# Mutating a minibinder against L-carnitine dehydrogenase

The target was L-carnitine dehydrogenase from Burkholderiales, possibly a single domain of it.

Target sequence: MTLALPSTTLSVDPAWIDEYGHMNAAHYVGIFDRVGFQLLREVGVGLDYTEATRCGIYTMNVHVAYLREVLAGDPLALRIRLLEADDKRLLCLMELMQTRDGYVAATMEQLSLHVDLDTRRAKPFPPELAQRLARTVAEHAAQPLPQGYRRLLPLKPPR

Starting binder: DEDEFKEDFRESIRSWKKELKKAYDSGDKRGYDNAYVILWILYRYFYGNLSEEEFQEKVKKILS

Predicted structure:
Amino acid sequence: MTLALPSTTLSVDPAWIDEYGHMNAAHYVGIFDRVGFQLLREVGVGLDYTEATRCGIYTMNVHVAYLREVLAGDPLALRIRLLEADDKRLLCLMELMQTRDGYVAATMEQLSLHVDLDTRRAKPFPPELAQRLARTVAEHAAQPLPQGYRRLLPLKPPR
Amino acid sequence: DEDEFKEDFRESIRSWKKELKKAYDSGDKRGYDNAYVILWILYRYFYGNLSEEEFQEKVKKILS
Repeated sequence: MTLALPSTTLSVDPAWIDEYGHMNAAHYVGIFDRVGFQLLREVGVGLDYTEATRCGIYTMNVHVAYLREVLAGDPLALRIRLLEADDKRLLCLMELMQTRDGYVAATMEQLSLHVDLDTRRAKPFPPELAQRLARTVAEHAAQPLPQGYRRLLPLKPPR
Repeated sequence: DEDEFKEDFRESIRSWKKELKKAYDSGDKRGYDNAYVILWILYRYFYGNLSEEEFQEKVKKILS
């Protein structure tokens, strides 16, 4: 069985559009950060997980590609794909899609580190979550990648 | 070791500082706004409870 990628819909707020008809980078990244975090609940991390465990994920780096403009009122969908995980890191790809005309407006790769929020130290995912994340990565890999997508962030930065 | 990922954070921040300065010097508004917001996210995690006012002071040092 191939599971659909976690996704949700939203629309372009006219206040996000400047006088040149462009949505500012801050609004793109704000959407990815806020809405993408909500979608992480579907893969086992997020507010419920943090409330139960006092652990969460810290953003270590991101890469954003701005592919095509969106207009005020455009219908959007954001979806998230887990690209890779190890014992304490998670790399995901988020796509912001304009659904009326069927194009990807922007993408964000997000590299995250699992952290004990009380000590602020990295620690491994609990075994059951690690297994779930690995399974989810495999399931998401069965879904087609965006056309032309080229991954930039490594799971483990080189030293 | 409590510092095991500290170098990775420092490298990410160092890289985006260079991008911010480059965009500022060349008048690349989209590049600047992109680097600014990414640095804001990274600094929140690296430094903890950082206010936006405190972050803006760090940006001033980057651009000076």

All structures and binding outcomes here came from computed predictions of the interface, not from measurements.

## F5->W and D8->R

Together, F5->W and D8->R had a strongly negative predicted effect against the starting baseline. In the binder's first helix, F5 had packed against target M60, L113 and A122, and D8 against target P157. The mutant could not be placed reliably. Tryptophan may have been too bulky, or arginine repelled by nearby target arginines.

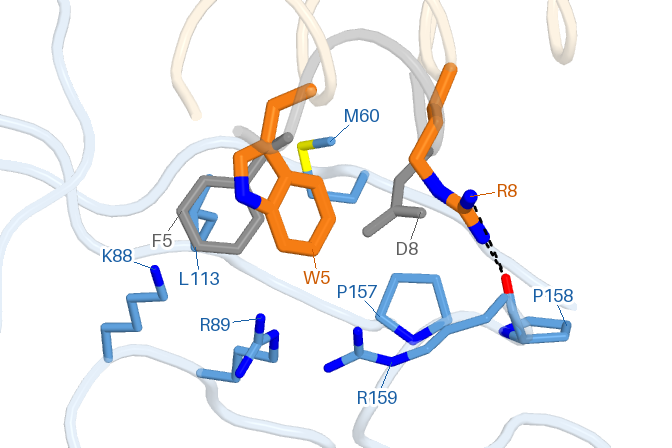
F5->W and D8->R near target M60, L113 and P157, with old side chains gray, new ones orange and target residues blue. In every panel, a dashed line is a polar contact in that particular model; the text goes by what most predictions agree on, which may be fewer bonds.

## I38->M

The predicted effect of I38->M was strongly negative. I38, in the binder's second helix, had rested on V62 in a target strand, and the mutant's position was uncertain. Both side chains are hydrophobic, so isoleucine's compact, branched shape probably mattered.

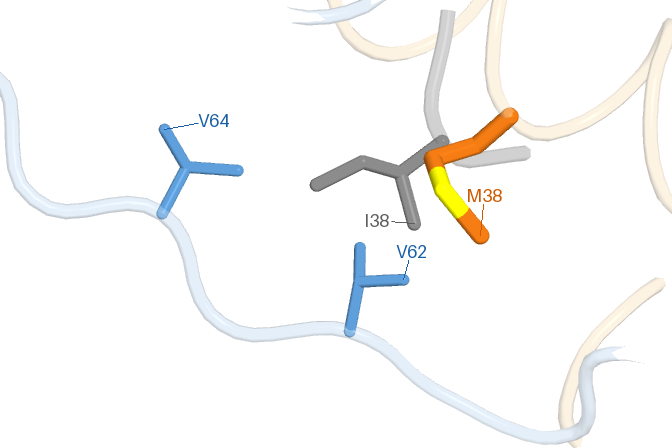
I38->M beside target V62 and V64.

## D33->I

D33->I, in the binder's second helix, had a negative predicted effect. The aspartate had hydrogen-bonded to N24 in a target loop. An isoleucine side chain cannot make that bond, which may be why no dependable complex emerged.

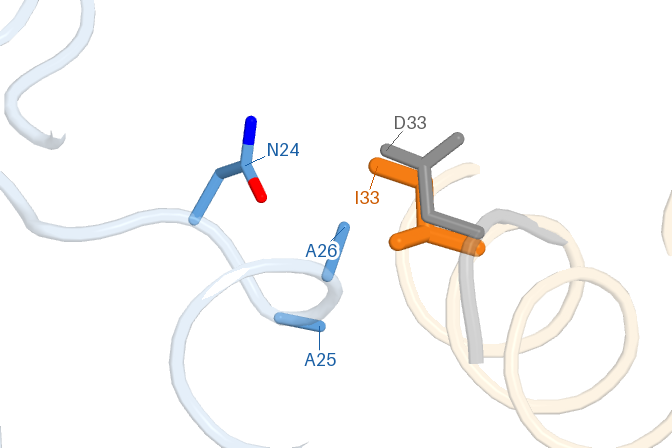
Binder D33->I beside target N24, A25 and A26.

## E4->Y, F9->Y and D33->H

Combining E4->Y, F9->Y and D33->H gave a strongly negative prediction. In the baseline, binder E4 formed a salt bridge with target K88, F9 lay against target M60, and D33 bonded to target N24. Removing two negative charges or adding a hydroxyl near methionine could each have hurt, but the mutant's model was too uncertain to say.

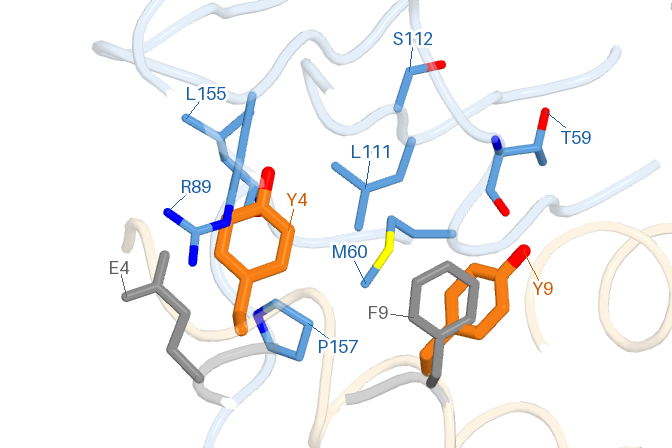
E4->Y and F9->Y overlaid on the baseline pose, near target T59, M60 and R89.

## R30->A and I38->M

For R30->A with I38->M, the predicted effect was strongly negative. Alanine removed the long binder side chain that had leaned on target Y66, methionine altered the packing partner of target V62, and no clear binding mode remained. Since I38->M alone was already very damaging, this said little about R30.

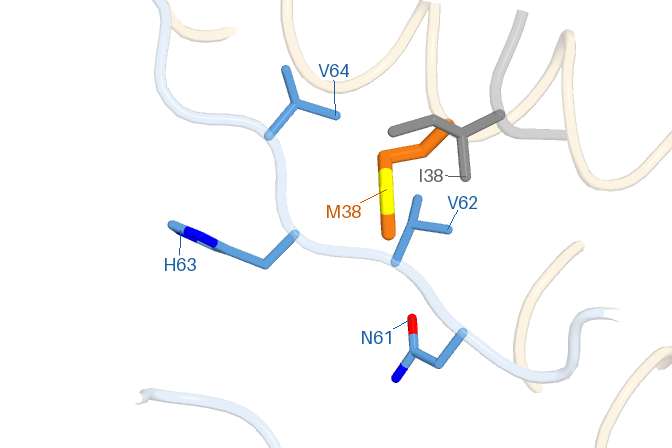
I38->M near target N61, V62, H63 and V64.

## S12->V and L42->Y

S12->V plus L42->Y had a large negative predicted effect. Binder S12 had hydrogen-bonded to the backbone of target M60, while binder L42 packed against that same residue. The mutant lacked a trustworthy placement. Valine has no hydroxyl to offer the strand, and tyrosine may have crowded it.

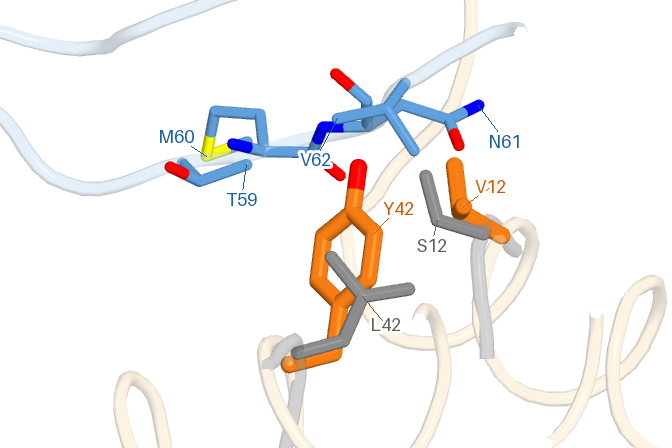
S12->V and L42->Y overlaid on the baseline pose, along target T59 to V62.

## F5->L and D33->T

The prediction for F5->L with D33->T was strongly negative, and the binder's position was unresolved. Leucine may have covered target M60, L113 and A122 less fully than the aromatic ring had. Threonine can form hydrogen bonds, but might have been too short to reach target N24.

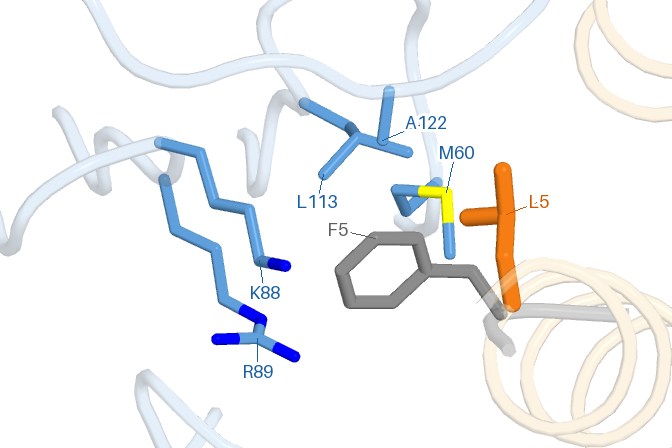
F5->L overlaid on the baseline pose, near target M60, L113 and A122.

## R30->K and L42->Y

Pairing R30->K with L42->Y produced a strongly negative predicted effect. The original binder residues had touched target Y66 and M60 respectively; the new contacts could not be established. Lysine preserved the charge, and both mutants carrying L42->Y fared badly, so suspicion fell on the larger, more polar tyrosine, although it was never tested alone.

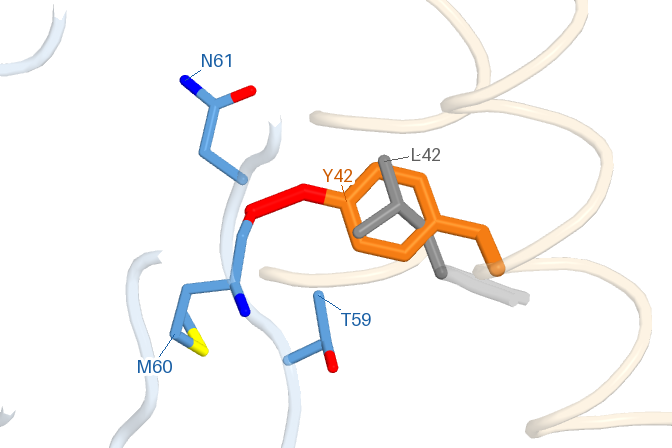
L42->Y beside target T59, M60 and N61.

## E4->L, F5->V and F9->Y

E4->L, F5->V and F9->Y together had a negative predicted effect. These first-helix mutations removed the charge paired with target K88, shrank the side chain covering target M60, L113 and A122, and added polarity beside M60. With no reliable model of the complex, any of them could have been responsible.

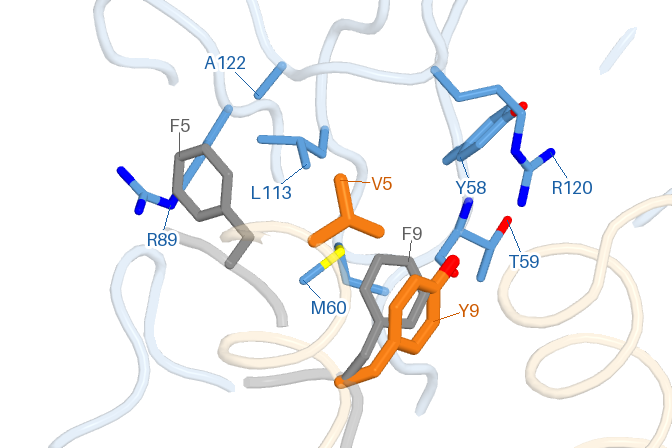
F5->V and F9->Y overlaid on the baseline pose, near target M60, L113 and A122.

## D33->Y, R44->K and Y45->I

A strongly negative predicted effect followed D33->Y, R44->K and Y45->I. Binder D33 had bonded to target N24, while R44 only grazed the target's own D33. Binder Y45 had packed against target Y58 and T59, with a backbone hydrogen bond to R120. The mutant found no convincing fit, perhaps because of the changes at 33 or 45, where contact had been more substantial.

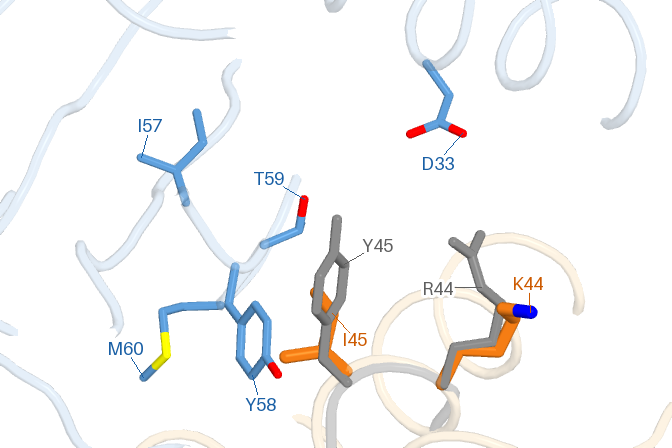
R44->K and Y45->I overlaid on the baseline pose, near target D33, Y58 and T59.

## Y45->N

Y45->N had a strongly positive predicted effect and became the baseline. Asparagine kept the packing against target Y58 and the backbone bond to R120, and added a hydrogen bond to the backbone of target T59. Binder F5 also gained contact with target V115. Exposed backbone groups on a strand can pair with a short amide, which probably suited this spot better than a bulky ring.

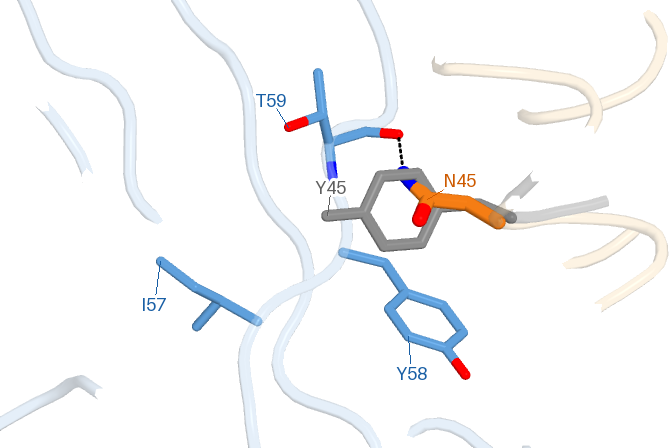
Y45->N beside target I57, Y58 and T59.

## I38->F

With I38->F, the predicted effect was strongly negative. Phenylalanine still touched target V62, but binder F5 lost its contact with target M60 and binder I41 lost target T59, while binder D8 came to rest on M60. The larger ring apparently disturbed the seating of both helices, even though the local contact survived.

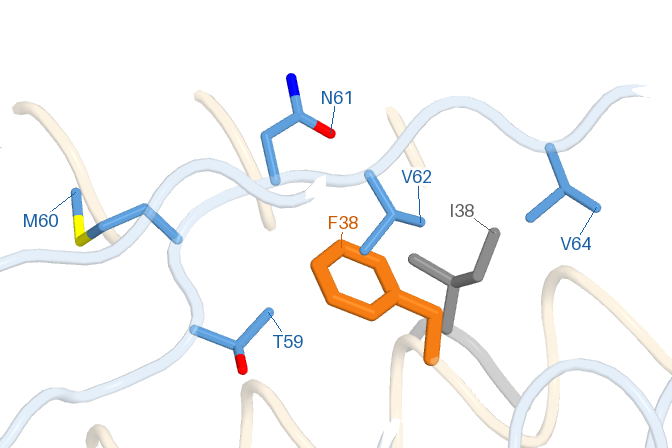
I38->F near target T59, M60, V62 and V64.

## E4->R, D33->A and I41->G

The mutant carrying E4->R, D33->A and I41->G drew a strongly negative prediction. In this baseline, binder E4 paired with target R89, binder D33 bonded to target N24, and I41 packed against target D33 and T59. No credible arrangement was found for the mutant. Charge reversal, a lost hydrogen bond and lost packing were all plausible causes.

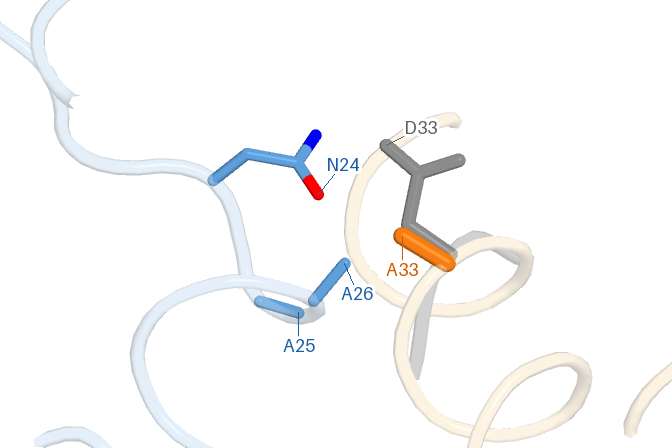
Binder D33->A overlaid on the baseline pose, beside target N24, A25 and A26.

## E2->G

The predicted effect of E2->G was essentially neutral, and the mutation was not kept. E2, in the binder's opening loop, had packed against target R121 and formed a salt bridge with it. Glycine merely brushed target R121 and A122, and binder F5 lost target V115. A salt bridge on a flexible chain end may contribute little.

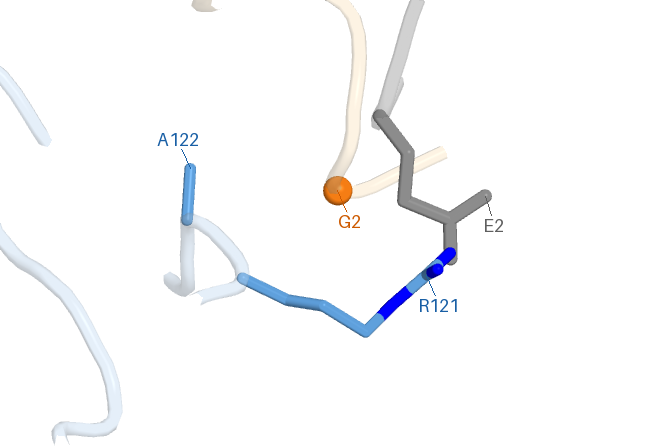
E2->G beside target R121 and A122.

## D8->N and V37->G

D8->N with V37->G had a positive predicted effect, and both entered the baseline. Binder residue 8 exchanged salt bridges to target R89 and R159, and contact with P157, for packing against M60. G37 hardly reached target A26 and V29, where valine had packed.

Elsewhere, binder D3 gained contact with target R121 and a hydrogen bond to the A122 backbone, and binder E4 paired with target K88. However, binder F5 and F9 both lost target M60, and F9 also lost Y58. The binder may have settled differently, but these mixed changes did not clearly explain the improvement.

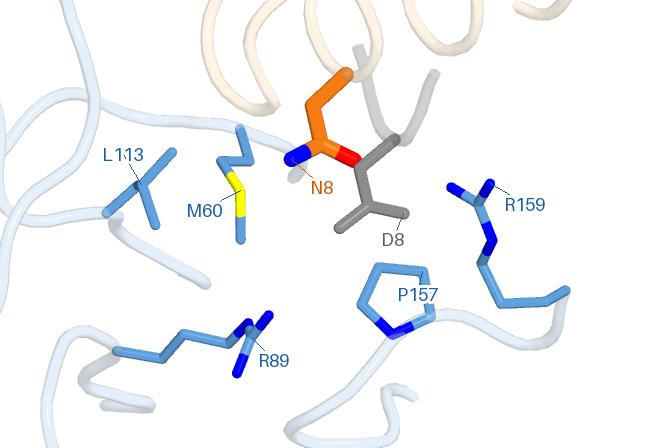
D8->N near target M60, R89, P157 and R159.

## N8->D, F9->M and R30->H

The combined predicted effect of N8->D, F9->M and R30->H was positive, making this mutant the baseline. The restored D8 formed a salt bridge with target R159, and M9 packed against target M60, whereas F9 had lacked a steady partner. H30 kept contact with target Y66 but gave up arginine's salt bridge to target E69.

Binder F5 and L42 also regained target M60, although E4 lost target L113 and L42 lost target T59. Better hydrophobic coverage of M60, perhaps helped by flexible methionine, could explain the gain, but no mutation was isolated.

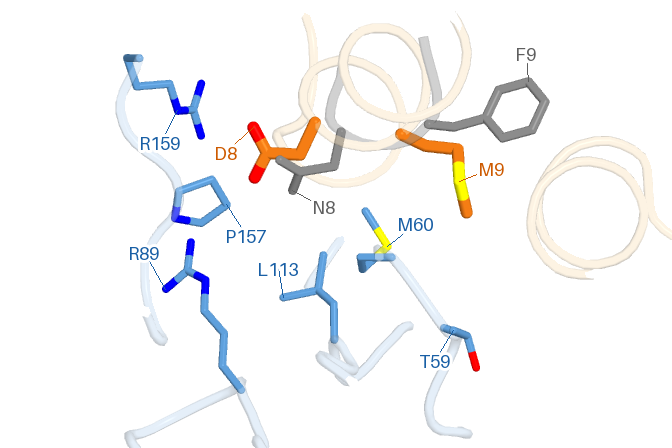
N8->D and F9->M near target M60, R89 and R159.

## D33->P and N45->D

For D33->P with N45->D, the predicted effect was negative, so the baseline stood. Binder residue 33 shifted its packing from target N24 and A25 to A25 and A26. D45 kept the bond to the target T59 backbone and added another to that residue, while binder S12 and L42 gained packing on target N61 and T59 respectively. However, binder D3 lost its hold on target R121 and A122. That loss, proline straining the helix, or a partly buried charge at 45 may have outweighed the gains.

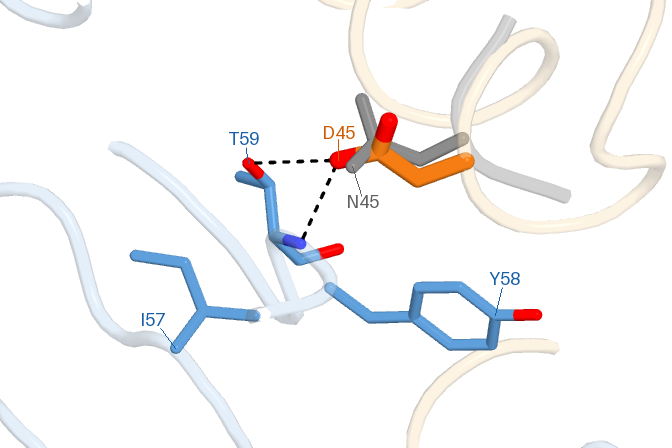
N45->D beside target I57, Y58 and T59.

## The resulting design

The best design carried F9->M, R30->H, V37->G and Y45->N. Their joint predicted effect relative to the start was strongly positive, and the interface was modelled with confidence.

Final binder: DEDEFKEDMRESIRSWKKELKKAYDSGDKHGYDNAYGILWILYRNFYGNLSEEEFQEKVKKILS

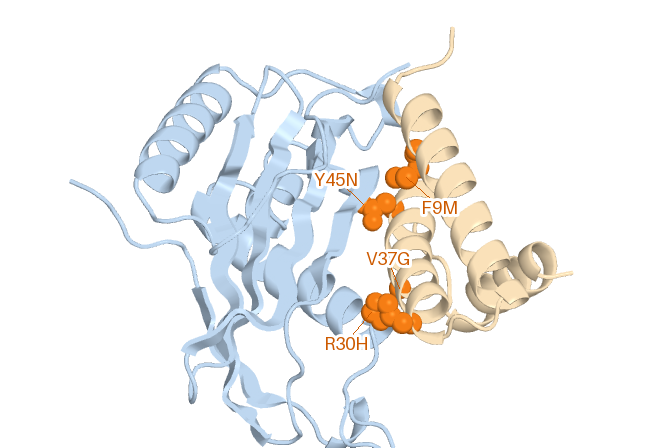
The final complex, with the target pale blue, the binder pale orange and side chains differing from the start as orange spheres.

## What this target wants from a binder

The predictions favored hydrophobic side chains against the target's strands: binder F5, M9 and L42 around target M60, I38 on V62, and I41 on V29 and T59. Polar anchors surrounded them, with binder S12 bonding to the target M60 backbone, W16 to N61 and N34 to Y66. Acidic binder residues D3, E4, E7 and D8 complemented the target's basic R121, K88, R89 and R159.

The clearest preferences, supported by single mutations, were a small neutral amide at binder position 45 and a compact, branched side chain at 38, where methionine and phenylalanine were costly. Every mutant replacing binder D33 also fared worse, whereas E2 seemed dispensable. More tentatively, because the evidence came from combined mutations, the predictions favored keeping F5, S12 and I41, preserving the negative charge at 4, and avoiding tyrosine at 9 and 42.